# Fitting an antibody to the charged sheet of a bacterial thioesterase domain

This site asks an antibody to cover a small hydrophobic patch surrounded by charges of both signs. On the β-strands of the target, a bacterial thioesterase domain-containing protein, isoleucines and aromatic rings lie among glutamates, lysines and an arginine, so a side chain that complements one residue may repel its neighbour.

Target sequence: MSNDIMNYLDKDRFAAFVGIKLVEVKPGYAIARLEITDDHLNAVNIVQGGVIFTLADFAFAAASNSHGQVSLGINANISYFQPPQGKIITAIAKEVFINKKIASYNVEIFDEDEKIIARFTGMVYRKKDELPID

Starting antibody Fv: VH: QVQLVQSGAEVKKPGASVKVSCKASGYTFTYTDIHWVRQAPGQGLEWMGYIKLYFGETKYNEKFKGKATMTSDTSASTAYMELSSLRSDDTAVYYCARNKFSFTGLGYWGQGTTVTVSS VL: DIVMTQSPSTLSASVGDRVTITCKASQSVSNELAWYQQKPGKAPKLLISDATRLRSGVPSRFSGSGSGTEFTLTISSLQPDDFATYFCQQLVSTPYTFGQGTKLEIK

Folding the sequences together gives this model.
């Protein structure tokens, strides 16, 4: 089950374009990682906030869809605390609440020294449809 | 500052058991996994297994299945490894170590616990 | 189990020498390989992650290369502090096996 979900989530073409890798997915939980390249930097050579958001959003999508139901983001908020040190950033998504219709997630984003650089919160609408997993 | 502090050295007789502790500080205990690694005198490193602290799931190297039992107490930020039915070839230094979020490899290590099994 | 084979088992060298330690995997481990340094009586210290990524606080004379089944740790100019035992470890599949170690000794 989790290997099938991981393979399905790895088909996200935008996450792949950004360079995001799914490291782990479990019920209500996900880890995603990104190596920062020059293409991720803003005009002052700091990682662009939208890149951090995309990493967090991918981990959130992985965690929320981990139960097998199609789950669509309906709310997302991010707070940026500090620029990352080093070239690797990691998002860890954890489920806060779930029922038949909605679920809520916290995502913490860390640099390679394990310092927190951002926090993301998100909510999904849970559809009756199941993920198209082989 | 991230630290893993292990319990002190143990001297045991064959057939006994021993429980080694690994107390973590300086980070959220459940965010990482704790691995156990052994090193017999004059020998290399040998991966014994891990415990995934968020879920409580364990994975053992087949060589140590039935010999080692890995547990945790999240309220005490402490991981444990118990070795049963000790034999003289269980004499070794036992390390706990944790992975890093961003990289492969065991970035933080305890100081090691020497277990000596002698008759 | 993935067998990790290091060569040489022992290496004698002088301060200032360039040394190379090789680690071969019995099957592909992609880039999920770590290198460690261990001094007598001490826990191992992580030097390199993901085959090539130098850890914070590790001198730049250390470098890693390779992918798949063959990996190399290079020390470009040995310093006295570098005489130790070095291990590789694969982290692609359990059991996460180590190489047997390479003892680097002063000549």
């Amino acid at each position: 089950m989790s290997n099938d979900i991981m393979n399905y989530l790895d088909k996200d073409r935008f996450a792949a374009f950004v360079g995001i890798k799914l490291v782990e997915v479990k019920p209500g939980y996900a880890i995603a990682r990104l190596e920062i390249t020059d293409d991720h930097l803003n005009a002052v050579n700091i990682v662009q906030g939208g890149v951090i958001f995309t990493l967090a959003d991918f981990a959130f999508a992985a965690a929320s869809n981990s139960h097998g139901q199609v789950s669509l983001g309906i709310n997302a908020n991010i707070s940026y605390f500090q620029p990352p040190q080093g070239k690797i950033i990691t998002a860890i998504a954890k489920e806060v609440f779930i029922n038949k219709k909605i679920a809520s997630y916290n995502v913490e984003i860390f640099d390679e020294d394990e310092k927190i650089i951002a926090r993301f919160t998100g909510m999904v609408y849970r559809k009756k449809d199941e993920l198209p997993i082989d | 500052q991230v630290q893993l502090v292990q319990s002190g050295a143990e001297v045991k007789k064959p057939g006994a058991s021993v429980k080694v502790s690994c107390k973590a500080s300086g980070y959220t205990f459940t965010y990482t996994d704790i691995h156990w690694v052994r090193q017999a005198p004059g020998q290399g490193l040998e991966w014994m297994g891990y415990i995934k602290l968020y879920f409580g799931e364990t994975k053992y190297n087949e060589k140590f299945k039935g010999k080692a039992t890995m547990t945790s107490d999240t309220s005490a930020s402490t991981a444990y490894m118990e070795l049963s039915s000790l034999r003289s070839d269980d004499t070794a230094v036992y390390y706990c170590a944790r992975n890093k979020f961003s990289f492969t490899g065991l970035g933080y290590w305890g100081q090691g616990t020497t277990v000596t099994v002698s008759s | 189990d993935i067998v990790m084979t290091q060569s040489p088992s022992t290496l004698s060298a002088s301060v200032g020498d360039r040394v190379t330690i090789t680690c071969k995997a019995s099957q592909s481990v992609s880039n999920e390989l770590a290198w460690y340094q261990q001094k007598p009586g001490k826990a191992p210290k992580l030097l390199i992650s993901d085959a090539t990524r130098l850890r914070s606080g590790v001198p730049s004379r250390f470098s890693g290369s390779g992918s798949g089944t063959e990996f190399t740790l290079t020390i470009s100019s040995l310093q006295p502090d570098d005489f130790a035992t070095y291990f590789c470890q694969q982290l692609v599949s359990t059991p996460y096996t180590f190489g047997q170690g390479t003892k680097l000794e002063i000549k």

All structures and binding outcomes here are predictions, with no experiment behind them. Numbering runs sequentially along each chain.

At the start, heavy-chain Phe101 in CDR-H3 lies across target Thr90, Ile92 and Phe110, while heavy-chain Tyr54 and Phe55 in CDR-H2 meet target Tyr29. Salt bridges join heavy-chain Lys52, Glu57 and Arg98 to target Glu24, Lys26 and Glu114, respectively, and light-chain Arg53 to target Glu35.

## 1. Heavy-chain S102W

The S102W swap in CDR-H3 scores far below the starting design. The serine fits against target Ile88 and Glu112, hydrogen-bonding to Thr90 and, through its backbone, to Arg33. With tryptophan the antibody cannot be placed reliably, probably because the indole needs more room than this spot offers. The start remains the working design.

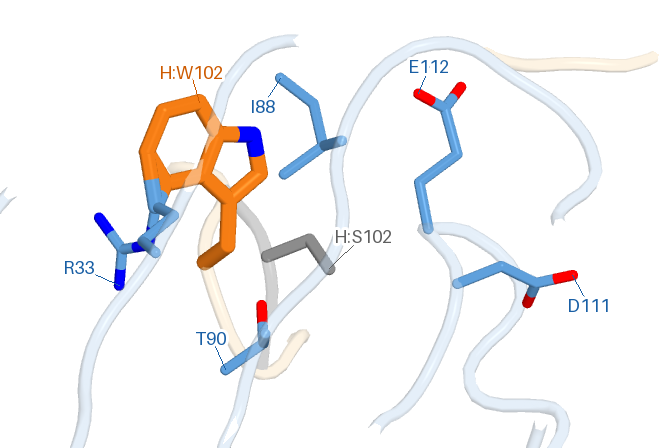
Heavy-chain S102W near target Arg33, Ile88, Thr90 and Glu112, with the old side chain gray, the new one orange and target residues blue. Here and below, any dashes link polar atoms that lie close in one sampled model; the description keeps to bonds found in a majority of the models.

## 2. Heavy-chain R98K

With R98K, at the base of CDR-H3, the design is predicted to bind worse. Arginine forms a salt bridge with target Glu114, whereas the lysine variant yields no dependable model of the complex. Since the charge is conserved, arginine's reach and forked hydrogen-bonding group may be what matter.

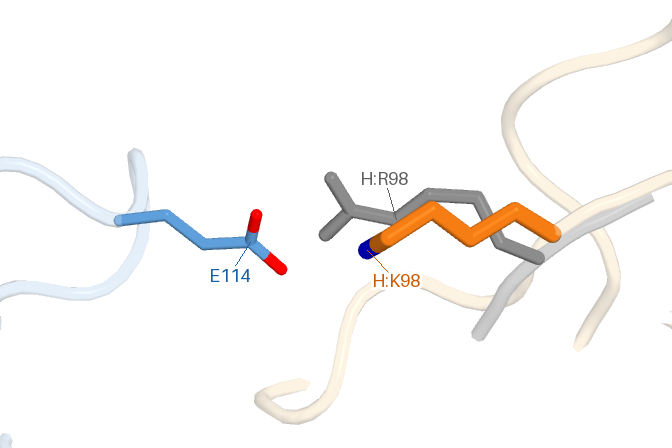
Heavy-chain R98K beside target Glu114.

## 3. Heavy-chain Y31W

Y31W in CDR-H1 ranks lower than the start. Tyrosine rests against target Lys94, Glu108 and Phe110 and hydrogen-bonds to Glu108. Tryptophan is wider and lacks the hydroxyl; either difference could hurt, but its placement is too uncertain to say which.

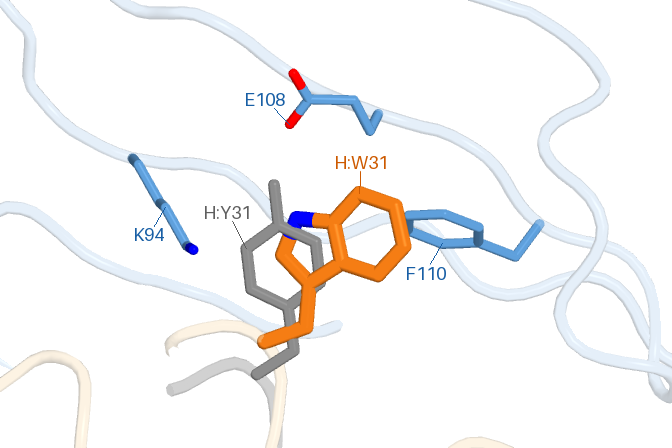
Heavy-chain Y31W with target Lys94, Glu108 and Phe110.

## 4. Heavy-chain K100I and F101Y

Together, K100I and F101Y in CDR-H3 are favored by the calculation, and both enter the working design. The lysine only grazes target Glu112 and Glu114, and the isoleucine just brushes Glu114. Tyrosine does what phenylalanine does, covering target Thr90, Ile92, Phe110 and Glu114 while its backbone bonds to Arg33 and Glu114. These nearly unchanged contacts do not explain the gain, and neither swap can be credited alone.

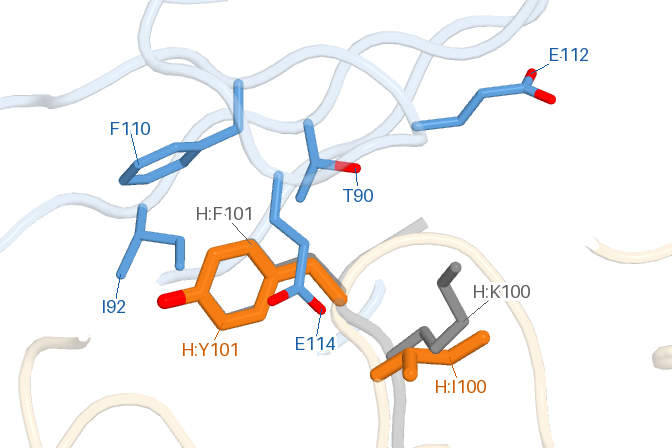
Heavy-chain K100I and F101Y with target Thr90, Ile92, Phe110, Glu112 and Glu114.

## 5. Heavy-chain Y31N

The Y31N design is predicted to bind better and becomes the working design. Asparagine gives up the ring's contacts with target Glu108 and Phe110, stays against Ile92 and makes a hydrogen bond to Lys94. Elsewhere, heavy-chain Lys52 gains contact with target Lys26, and heavy-chain Ser102 loses contact with target Ile88. A compact, neutral amide may suit this spot because it can engage the target's lysine without repelling the glutamate next to it.

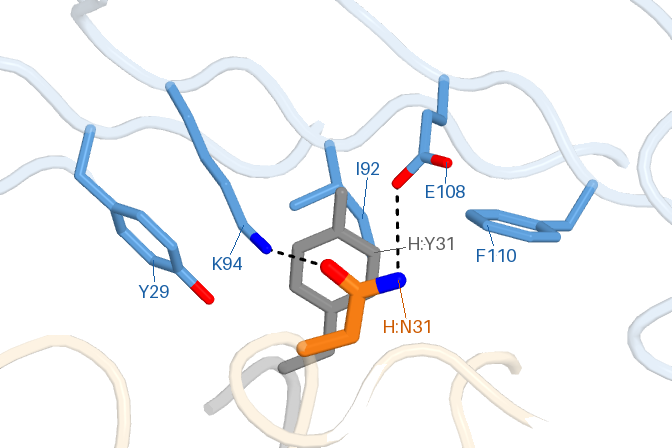
Heavy-chain Y31N among target Ile92, Lys94, Glu108 and Phe110.

## 6. Heavy-chain Y54F and S102F

Combining Y54F with S102F puts the design far below the working design. Heavy-chain Tyr54 lies against target Tyr29 and Lys94 and hydrogen-bonds to the backbone of Glu95, which a phenylalanine side chain cannot do. Heavy-chain Ser102, whose backbone bonds to target Arg33, gives way to a bulky ring. No trustworthy arrangement emerges, and the cost could come from the lost hydroxyl, the added bulk or both.

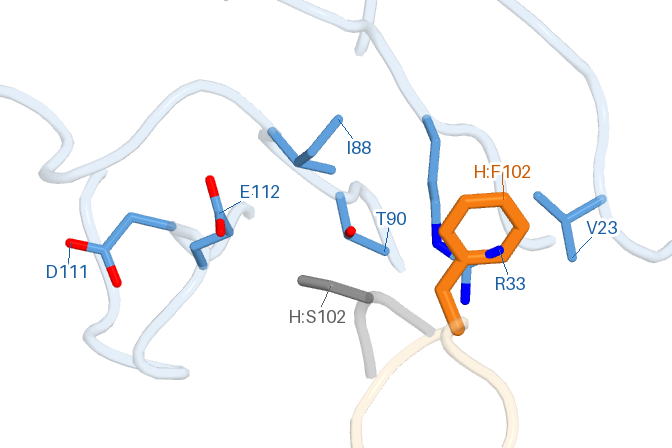
Heavy-chain S102F laid onto the earlier design's pose, near target Arg33, Ile88, Thr90 and Glu112.

## 7. Heavy-chain E57Y

The calculation disfavors E57Y in CDR-H2. Glutamate pairs with target Lys26, while tyrosine finds no lasting partner, and the contact between heavy-chain Lys52 and that same target lysine also disappears. The likely cost is the lost salt bridge, which a neutral ring cannot replace.

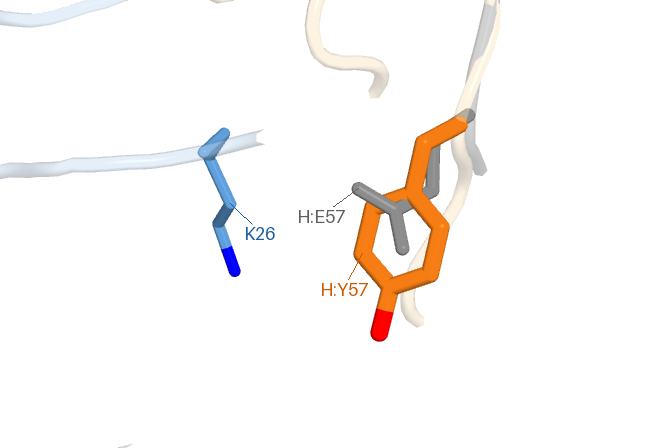
Heavy-chain E57Y beside target Lys26.

## 8. Heavy-chain K52R

K52R in CDR-H2 ranks about level with the working design and is not carried forward. Arginine preserves the salt bridge to target Glu24. Where the lysine rests against target Lys26, however, arginine brings its positive charge close to that residue's own, which may cancel any benefit from the larger group.

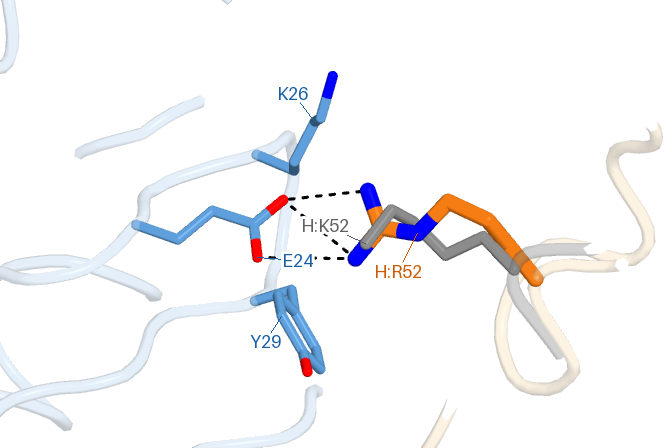
Heavy-chain K52R with target Glu24, Lys26 and Tyr29.

## 9. Heavy-chain N31E

With N31E, the antibody is predicted to bind far worse. Glutamate turns the asparagine's hydrogen bond with target Lys94 into a salt bridge, but it leaves Ile92 and comes close to the negative Glu108. Heavy-chain Thr30 also loses its hydrogen bond to target Lys94, and heavy-chain Lys52 its contact with target Lys26. Repulsion and these losses plausibly outweigh the new ion pair, so a salt bridge has to be judged with its surroundings.

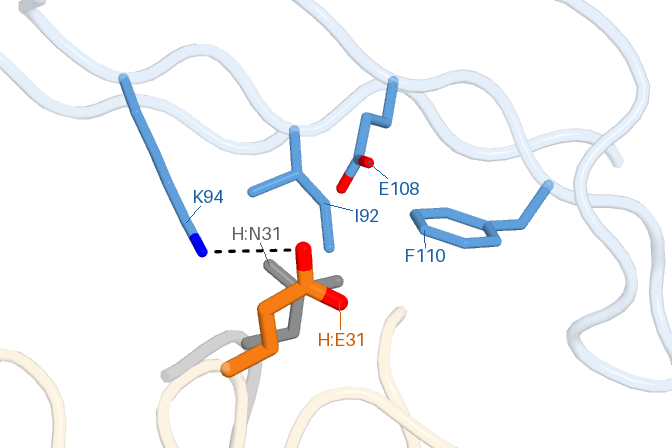
Heavy-chain N31E among target Ile92, Lys94, Glu108 and Phe110.

## 10. Heavy-chain N99E

N99E in CDR-H3 scores below the working design. Neither side chain makes a persistent contact with the target. Heavy-chain Ser102 regains target Ile88 while heavy-chain Lys52 loses target Lys26, an exchange that offers no clear explanation. An indirect effect on the loop's shape or charge is possible.

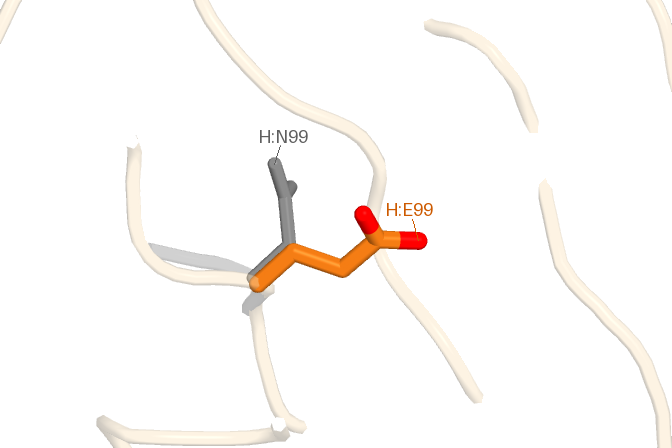
Heavy-chain N99E, with no target residue near enough to be drawn.

## 11. Heavy-chain S102Y

The S102Y design ranks lower, so serine stays. Tyrosine settles against target Arg33, Ile88 and Glu112, but the backbone hydrogen bond from this position to Arg33 is gone. A ring can thus be modelled here, though making room for it may shift the loop's backbone unfavorably.

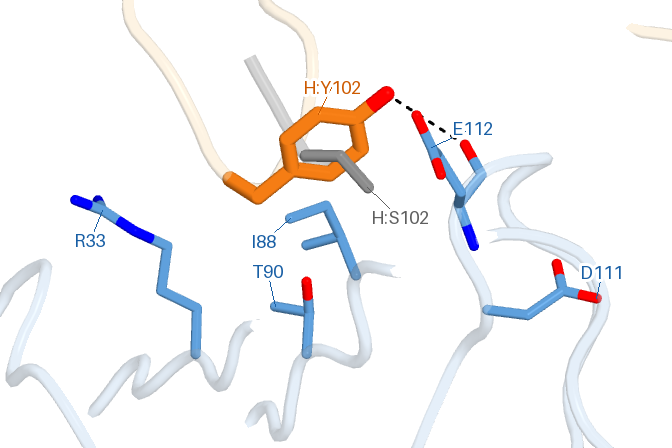
Heavy-chain S102Y near target Arg33, Ile88, Thr90 and Glu112.

## 12. Heavy-chain Y54D and R98N

The pair Y54D and R98N is strongly disfavored by the calculation. One swap removes the ring that meets target Tyr29 and Lys94, along with the hydroxyl that reaches the Glu95 backbone. The other removes the charge that pairs with target Glu114. The resulting complex is too uncertain to read, and the two effects cannot be separated.

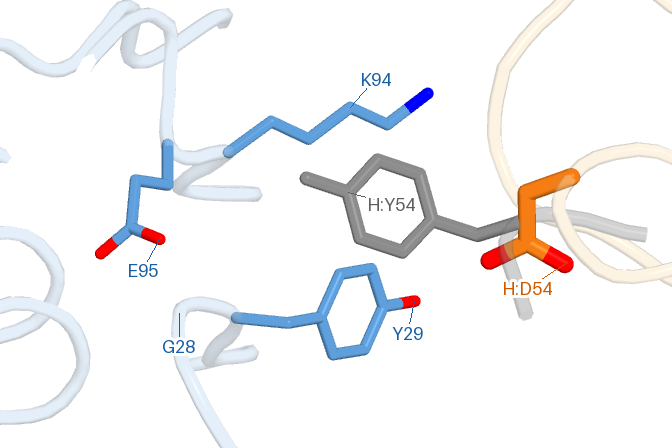
Heavy-chain Y54D with target Gly28, Tyr29, Lys94 and Glu95.

## 13. Heavy-chain F103A

F103A in CDR-H3 scores above the working design and is carried forward. Phenylalanine leans on target Ile88, whereas alanine merely skims Arg33. The new contacts appear next door: heavy-chain Tyr101 adds a backbone hydrogen bond to target Thr90, and heavy-chain Ser102 nestles against target Ile88 and Glu112. Removing the ring seems to let the rest of the loop seat more closely.

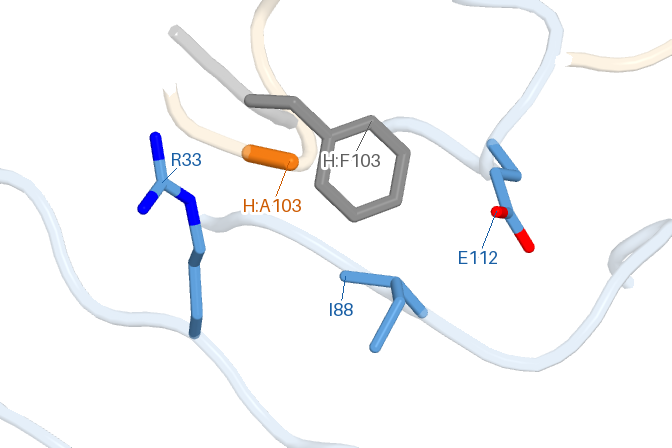
Heavy-chain F103A with target Arg33, Ile88 and Glu112.

## 14. Heavy-chain A103S

A103S leaves predicted binding about the same, and the working design keeps alanine. Serine replaces a glancing contact with target Arg33 by a backbone hydrogen bond. Meanwhile, heavy-chain Tyr101 loses target Ile92 and heavy-chain Ser102 loses target Glu112, in what looks like an even trade.

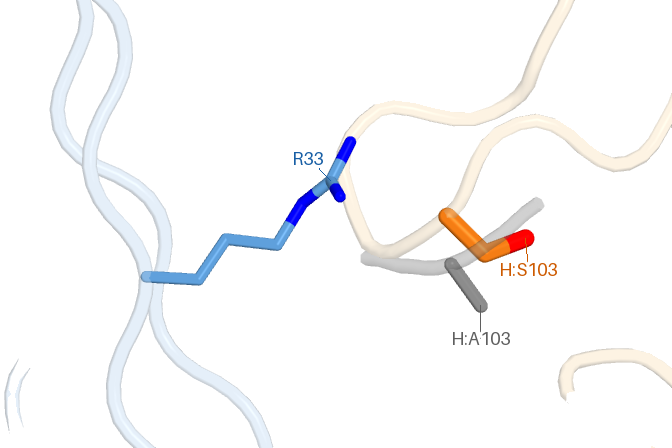
Heavy-chain A103S beside target Arg33.

## 15. Heavy-chain E57D and A103Q

With E57D and A103Q together, the design ranks lower. Aspartate retains the salt bridge to target Lys26, and glutamine exchanges alanine's faint contact with target Arg33 for a hydrogen bond to Glu112. The contacts do not account for the drop. The shorter acid or the renewed bulk in CDR-H3 could be responsible, but neither swap is tested alone.

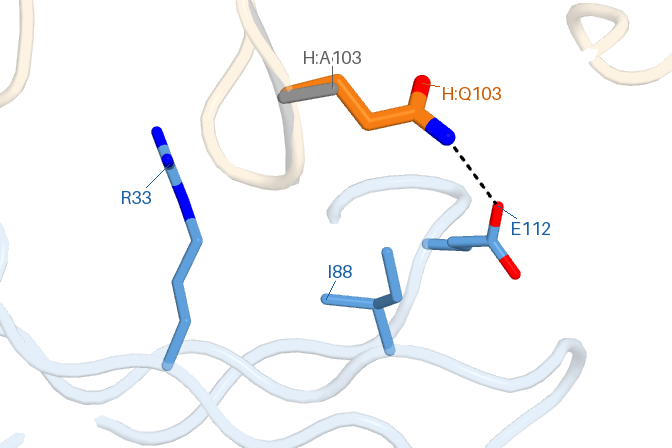
Heavy-chain A103Q with target Arg33, Ile88 and Glu112.

## 16. Heavy-chain T30I

T30I in CDR-H1 scores on a par with the working design and is not adopted. Threonine hydrogen-bonds to target Lys94, which isoleucine scarcely reaches. That bond appears dispensable, perhaps because heavy-chain Asn31 also engages the same lysine.

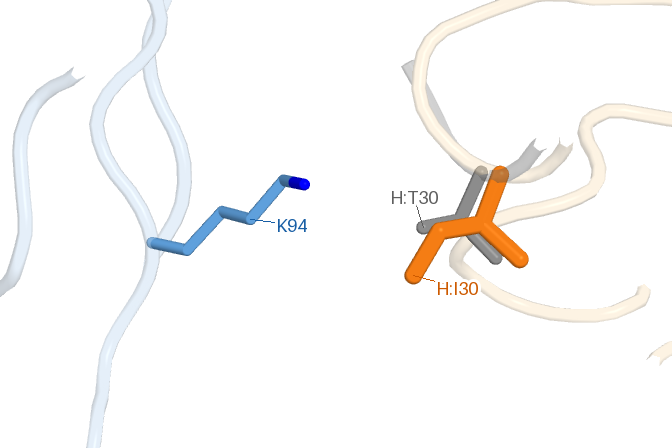
Heavy-chain T30I beside target Lys94.

## The final design

The best overall is design 13, which carries heavy-chain Y31N, K100I, F101Y and F103A and is predicted to bind far better than the start. Its interface is modelled with confidence.

Final sequence: VH: QVQLVQSGAEVKKPGASVKVSCKASGYTFTNTDIHWVRQAPGQGLEWMGYIKLYFGETKYNEKFKGKATMTSDTSASTAYMELSSLRSDDTAVYYCARNIYSATGLGYWGQGTTVTVSS VL: DIVMTQSPSTLSASVGDRVTITCKASQSVSNELAWYQQKPGKAPKLLISDATRLRSGVPSRFSGSGSGTEFTLTISSLQPDDFATYFCQQLVSTPYTFGQGTKLEIK

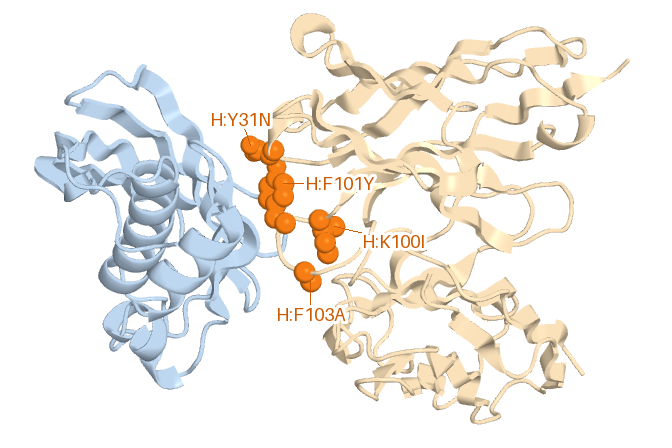
The whole final complex, with the target pale blue, the antibody pale orange and the side chains that differ from the start as orange spheres.

## What this target wants from a binder

The predictions favor an aromatic ring at heavy-chain 101, lying over target Thr90, Ile92 and Phe110, with its backbone bonded to Arg33, Thr90 and Glu114. The next residues do best small: serine at heavy-chain 102, and alanine or serine at 103. At heavy-chain 31, the preference is for a compact, neutral hydrogen-bonding partner for target Lys94, such as asparagine.

Around this core, the favored designs keep matched charges: arginine at heavy-chain 98 for target Glu114, glutamate at heavy-chain 57 for target Lys26, and lysine or arginine at heavy-chain 52 for target Glu24. They also retain heavy-chain Tyr54 and Phe55 against target Tyr29, and light-chain Arg53 opposite target Glu35, although no design isolates their contributions.

The calculation argues against aromatic bulk at heavy-chain 102 and 103, tryptophan at heavy-chain 31, and glutamate at heavy-chain 31 or 99. On a surface of such mixed charge, it favors side chains that meet one partner without repelling the next or displacing the rest of their own loop.